The target is an NAD(P)-binding protein from Mucorales.

Target sequence: MTGQRLSGKVAIVTGAASGIGFETAVLFAKEGAKVVCADLNEEGTKRTVAKIAEIVGKEGTSVPFKVDVSKEAEVKALVDKAVDTFGKGYRKETRAGKH

Starting binder sequence: MKTLKEVLKENKEDLEEAQKIVKIMIKRLKERLGKGEKMDMPFPIMVENGFFFAFEYDSKTDKLTLPYVINNGKKLYIQ

Modelled complex:
């Protein structure tokens, strides 16, 4: 890994529970991105998030998200998750929740 | 040896499906970002043939690009 090309960016990786999608999500996290790991297989996305936390050495740089990308409403919810979790607009209110 | 252009040509139907998904994502992102807010997002879209289309969206210019695809962990650049 020679660069942090994606530092400060938020990536949405679909297919993230599969072998290739898993590797892509890990690659992007290594390059400094915050990553939403999206897949129909929710348990697979949780495993990908756990692996990213292990590799990056901290939690909180990725989140799992179950999505069926054939359904427009679910794709919209996926974007909402990315913005709500990693959005840059005055993060203190989004991340300063009481818990 | 395949060029990135040849890869895209061979996978045109999958590219079009990925573009449809990305268009939905961009529309929603614009709805969620307030005026003056910006968020640049890579949108790697998995297709069943093992390629990811690594779109990038620049919300400042409203420009969608595809700087590379990913195949078996390797980047294949369009440029």
């Amino acid at each position: 890994m020679t660069g942090q090309r994606l530092s400060g960016k938020v990536a949405i990786v679909t297919g993230a529970a599969s072998g290739i999608g898993f590797e892509t999500a890990v690659l992007f996290a290594k390059e400094g991105a915050k990553v939403v790991c999206a897949d129909l297989n929710e348990e697979g996305t949780k495993r990908t998030v756990a692996k990213i936390a292990e590799i990056v050495g901290k939690e909180g740089t990725s989140v799992p998200f179950k999505v069926d990308v054939s359904k427009e409403a679910e794709v919209k919810a996926l974007v909402d998750k990315a913005v709500d979790t990693f959005g840059k607009g005055y993060r203190k209110e989004t991340r300063a929740g009481k818990h | 040896m395949k060029t990135l252009k040849e890869v895209l040509k061979e996978n045109k139907e999958d590219l079009e499906e990925a573009q449809k998904i990305v268009k939905i994502m961009i529309k929603r992102l614009k709805e969620r970002l307030g005026k003056g807010e910006k968020m640049d997002m890579p949108f790697p879209i998995m297709v069943e043939n093992g390629f990811f289309f690594a779109f990038e969206y620049d919300s400042k210019t409203d420009k969608l690009t595809l700087p590379y695809v990913i195949n078996n962990g390797k980047k294949l650049y369009i440029q």

Every structure and every verdict on binding here comes from computation, not from experiment.

What happens when binder Gly50 goes to Ala? The glycine, in strand 2, only grazes target Ile20. The calculation is essentially indifferent, and the starting design remains the reference, the best so far, on which each step builds. Ala50 also just grazes Ile20, so its methyl group probably adds little.

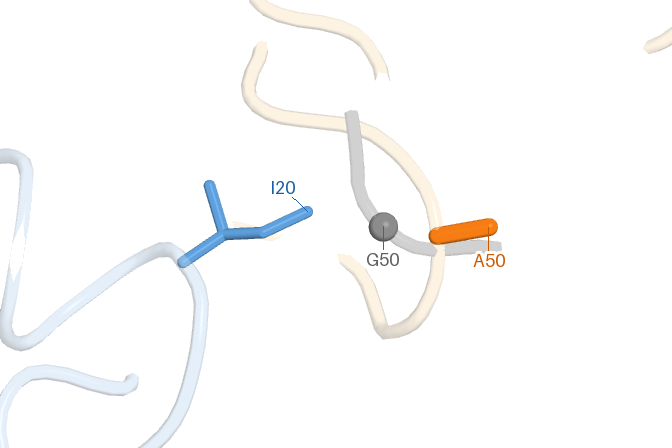
Gly50 to Ala beside target Ile20, with the old side chain gray, the new one orange and target residues blue. Here and below, any dashes link polar atoms that lie close in one sampled model; only those that persist from model to model count as bonds in the text.

How about Arg28 to Glu with Pro42 to Leu? Arg28, in helix 2, rests on target Lys76 and Val79 and forms a salt bridge with Asp80; Pro42, in strand 1, touches target Leu6 and Ala11 and makes a backbone hydrogen bond with Ile12. The pair is favored by the calculation and becomes the reference. Leu42 adds target Lys9 and Phe28 and a backbone bond to Val10, while Glu28 sits near the like-charged Asp80. Fuller strand packing may outweigh that repulsion, though neither mutation is tested alone.

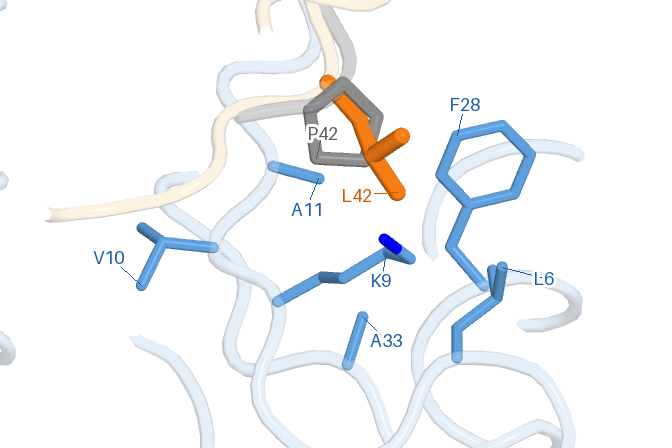
Pro42 to Leu among target Leu6, Lys9, Val10, Ala11 and Phe28.

What follows from Leu33 to Tyr and Glu37 to Asp? Leu33, in helix 2, brushes target Val83, and the loop residue Glu37 leans on target Lys88. This step is strongly disfavored. Tyr33 meets Val83 and hydrogen-bonds to the Lys88 backbone, but Asp37 has no lasting contact and binder Met39 leaves target Phe86. The loop may lose more than the helix gains.

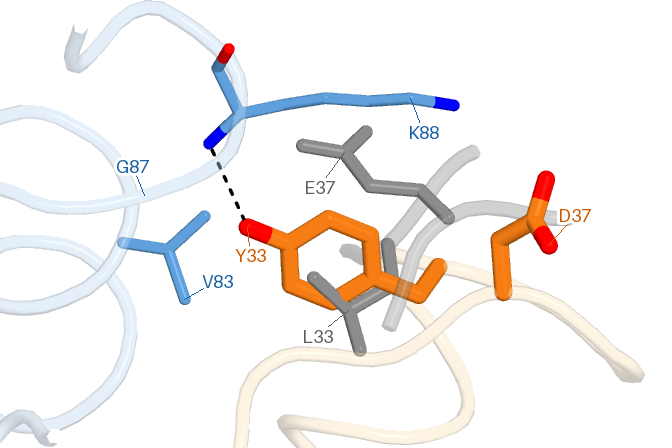
Leu33 to Tyr and Glu37 to Asp near target Val83, Gly87 and Lys88.

And Pro44 to Val, alone? This strand 1 proline touches target Ile12, Val13, Thr24 and Phe28, with a backbone bond to Thr14. The calculation favors the mutation, and it is kept. Val44 now pairs its backbone with both Ile12 and Thr14. Valine has the amide hydrogen that proline lacks, and its branched shape suits a strand, which likely explains the gain.

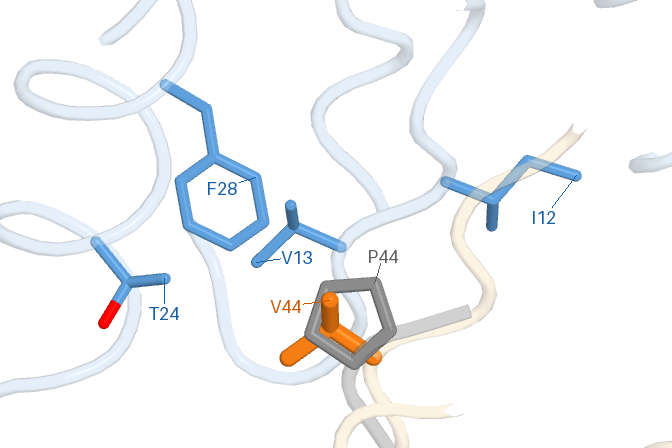
Pro44 to Val against target Ile12, Val13, Thr24 and Phe28.

What of Met25 to Ile, Leu42 to Asp and Gly73 to Glu? Met25, in helix 2, covers target Val75 and Val79; Leu42 meets target Leu6, Lys9, Ala11 and Phe28; Gly73, in a loop, skims target Ile20. The trio is heavily disfavored. Ile25 keeps both valines, Glu73 finds no steady partner, and Asp42 loses Leu6 and Phe28. A charge in that greasy patch is the likeliest cost.

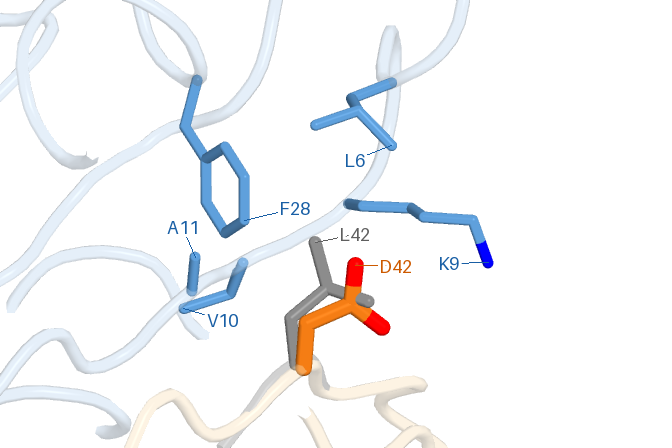
Leu42 to Asp among target Leu6, Lys9, Ala11 and Phe28.

How do Glu28 to Arg, Ile45 to Ser and Phe52 to Trp fare? Glu28 touches target Lys76, Val79 and Asp80; Ile45, in strand 1, grazes target Thr14; Phe52, in strand 2, covers target Ile20 and Gly21. Together they are disfavored. Arg28 restores the Asp80 salt bridge, Ser45 still grazes Thr14, and Trp52 bonds to that threonine's backbone. Binder Ile24 loses target Lys76, but the contacts offer no clear explanation.

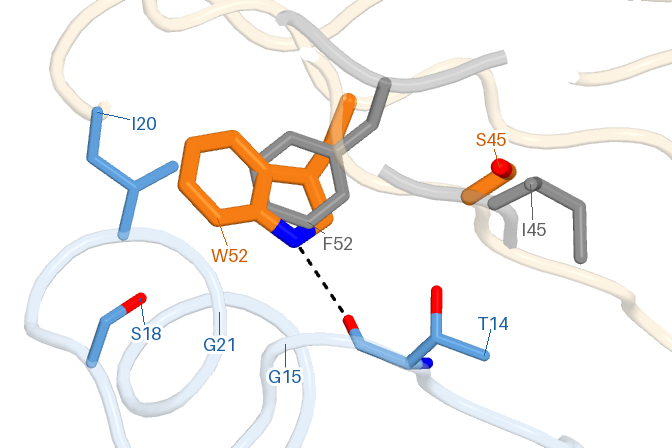
Phe52 to Trp and Ile45 to Ser near target Thr14, Ile20 and Gly21.

What if Leu42 goes to His and Met46 to Phe? Leu42 occupies its patch around target Leu6, while Met46, also in strand 1, touches target Gly15 and makes a backbone bond to Thr14. The calculation strongly disfavors the pair. Their backbone bonds survive, but His42 loses Leu6 and Phe46 loses Gly15, suggesting that strand pairing needs well-fitted side chains too.

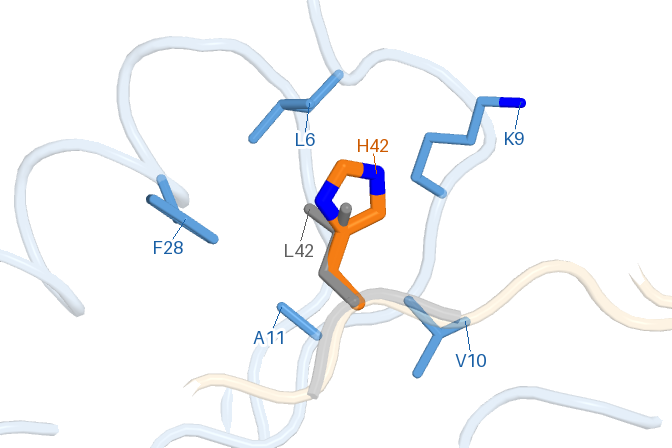
Leu42 to His among target Leu6, Lys9, Ala11 and Phe28.

Where do Arg32 to Tyr and Tyr68 to Phe lead? Arg32, in helix 2, touches target Val83 and forms salt bridges with Asp80 and Asp84; Tyr68, in strand 4, hardly reaches target Phe28. This step is favored and gives a new reference. Tyr32 lies across the arginine's three partners and hydrogen-bonds to Asp84, while Phe68 settles against Phe28. Either ring's packing could be responsible.

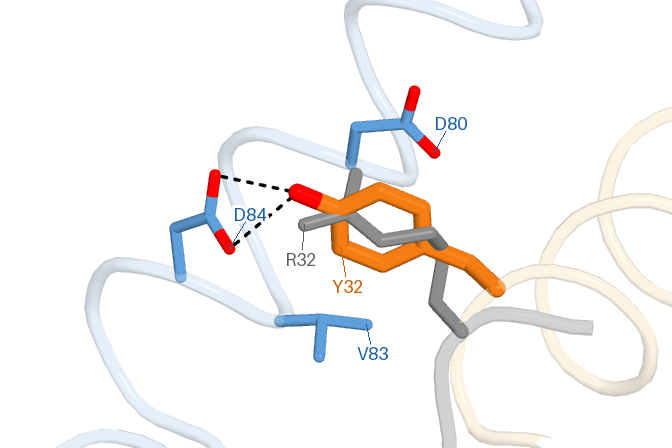
Arg32 to Tyr beside target Asp80, Val83 and Asp84.

What about Phe43 to Tyr with Ile70 to Glu? Phe43, in strand 1, rests on target Ile12, and Ile70, in strand 4, on target Ile20. The result is sharply disfavored. Both contacts persist, so they do not explain it; placing polar groups against hydrocarbon may be the expense.

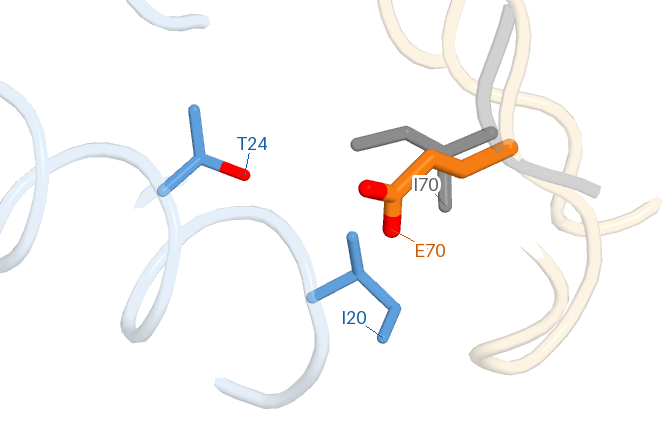
Ile70 to Glu near target Ile20 and Thr24.

How do Leu33 to Arg, Glu37 to Val and Asp58 to Glu compare? Leu33 brushes target Val83, while neither Glu37, at this stage, nor Asp58 in strand 2 holds a target contact. The calculation favors the set, and all three carry forward. Val37 meets target Arg91, whereas Arg33 and Glu58 have no steady partners. Elsewhere, binder Met41 gains target Ala82, binder Glu56 pairs with target Lys9, and binder Tyr32 shifts its hydrogen bond to target Asp80. The benefit may be partly indirect.

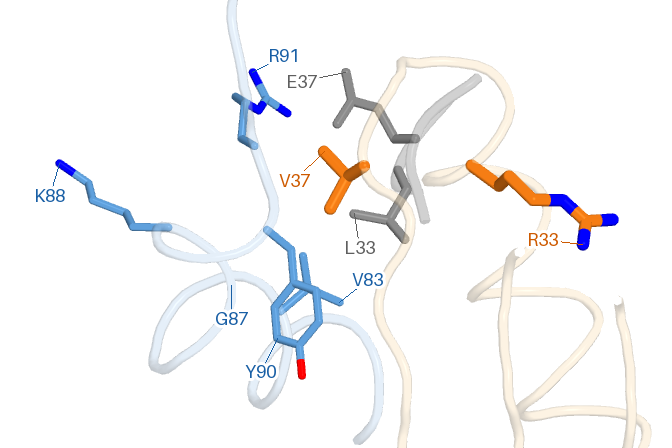
Glu37 to Val and Leu33 to Arg near target Val83, Lys88 and Arg91.

What comes of Leu29 to Pro, Tyr32 to Arg and Val44 to Asn? Leu29, in helix 2, touches target Val79; Tyr32 meets target Asp80 and Val83; Val44 lies against target Val13, Thr24 and Phe28. The combination is strongly disfavored, and the binder cannot be placed reliably. Proline may break the helix, and asparagine may suit the nonpolar patch poorly.

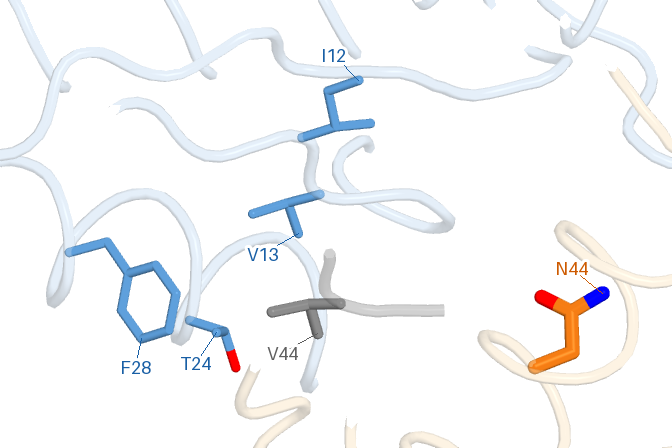
Val44 to Asn, overlaid on the reference pose, with target Ile12, Val13, Thr24 and Phe28.

And Leu42 to Thr with Phe68 to Leu? Both original residues touch target Phe28, and Leu42 also reaches target Leu6 and Ala11. The calculation disfavors this by a wide margin. Thr42 loses Leu6, Leu68 loses steady contact, and binder Lys74 lets go of target Ile20 and Glu23. The smaller side chains probably leave this surface underfilled.

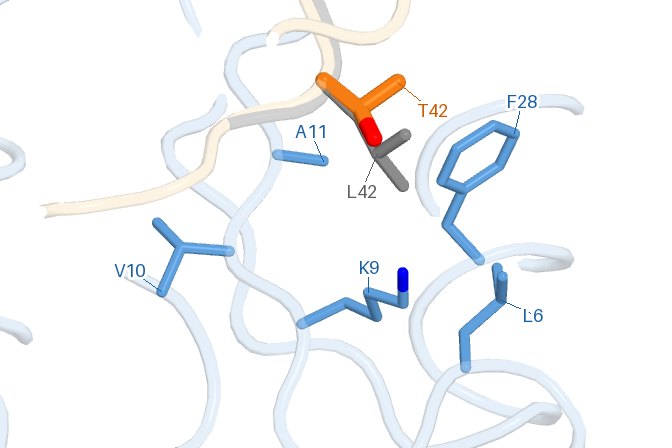
Leu42 to Thr among target Leu6, Ala11 and Phe28.

What does Leu29 to Lys do alone? The leucine sits against target Val79. The mutation is heavily disfavored, and no trustworthy bound arrangement emerges. Since lysine is comfortable in helices, the likely trouble is a charge where nonpolar packing is needed.

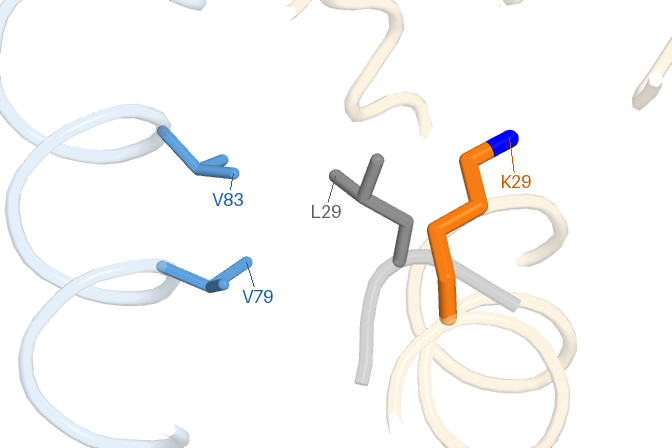
Leu29 to Lys, overlaid on the reference pose, with target Val79 and Val83.

How about Val44 to Tyr and Ile45 to His? Val44 contacts target Val13, Thr24 and Phe28, and Ile45 skims target Thr14. This step is strongly disfavored. Tyr44 keeps those partners, and His45 bonds to Thr14 and reaches target Val69, yet binder Met41 loses target Ala82 and binder Glu56 loses target Lys9. The added bulk may shift the strand.

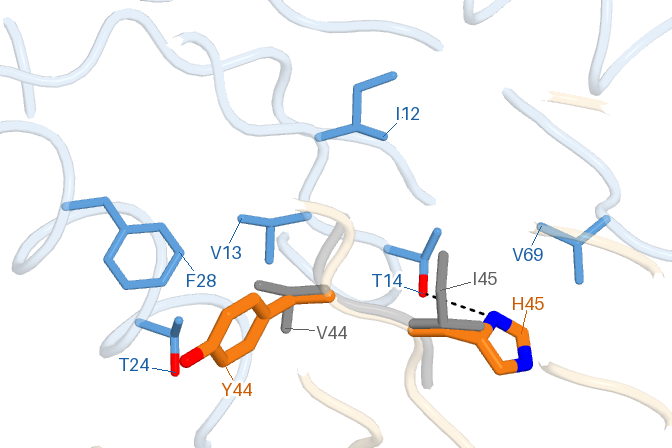
Val44 to Tyr and Ile45 to His with target Val13, Thr14, Phe28 and Val69.

What if Met46 goes to Glu? The methionine touches target Gly15 and has its backbone bond to Thr14. The calculation disfavors the mutation. Glu46 retains both interactions, but binder Ile70 and Lys74 leave target Ile20, perhaps because the new charge disturbs nearby packing.

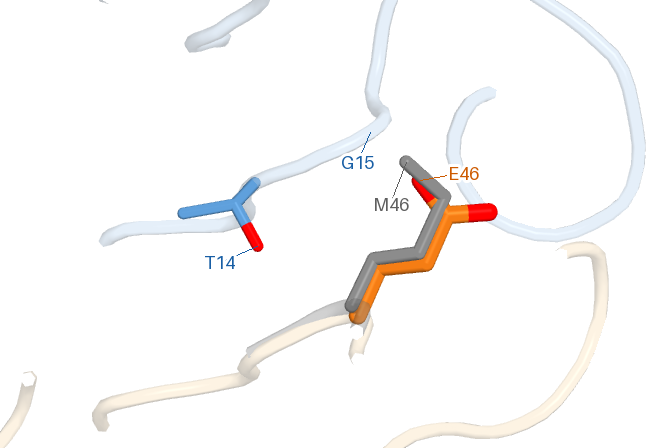
Met46 to Glu beside target Thr14 and Gly15.

What does Val37 to Ile bring? The loop valine rests against target Arg91. The mutation is neither clearly favored nor disfavored, so the reference stands. Ile37 makes the same contact, and its extra carbon apparently adds little.

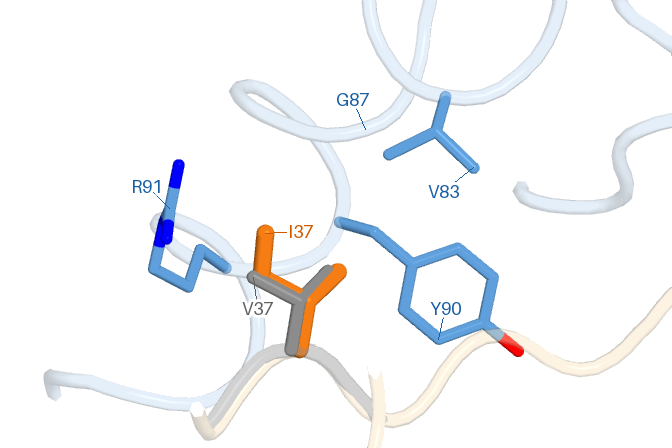
Val37 to Ile near target Val83, Gly87, Tyr90 and Arg91.

The best design overall, strongly favored over the start by the calculation, carries Arg28 to Glu, Arg32 to Tyr, Leu33 to Arg, Glu37 to Val, Pro42 to Leu, Pro44 to Val, Asp58 to Glu and Tyr68 to Phe.

Final binder sequence: MKTLKEVLKENKEDLEEAQKIVKIMIKELKEYRGKGVKMDMLFVIMVENGFFFAFEYESKTDKLTLPFVINNGKKLYIQ

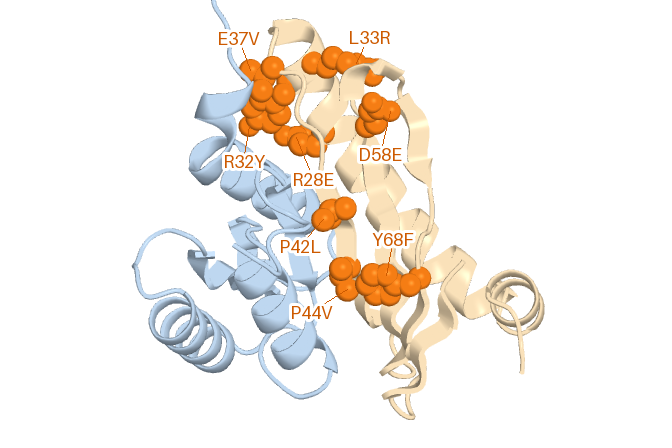
The final complex, with the target pale blue, the binder pale orange and side chains that differ from the start as orange spheres.

So what does this target want? The predictions favor a binder strand that pairs its backbone with target Val10, Ile12 and Thr14 and presents nonpolar side chains: leucine at 42, long enough to reach target Leu6 and Phe28, compact valine at 44, and methionine rather than glutamate at 46. Only the gain from Val44 is isolated by a single mutation.

They also favor a helix that covers target Val75 and Val79 with hydrophobic residues, namely binder Ile24, Met25 and Leu29. With less certain individual credit, the favored binder has tyrosine at 32 beside target Asp80, valine at 37 against target Arg91 (isoleucine does about as well), phenylalanine at 68 on target Phe28, and nonpolar residues at 43, 52 and 70.

The predictions weigh against charge at binder positions 29 and 46 and proline at 44. They also disfavor combinations that put polar residues at 42 or 70, or polar or bulky ones at 44. An added hydrogen bond or salt bridge does not by itself assure better predicted binding.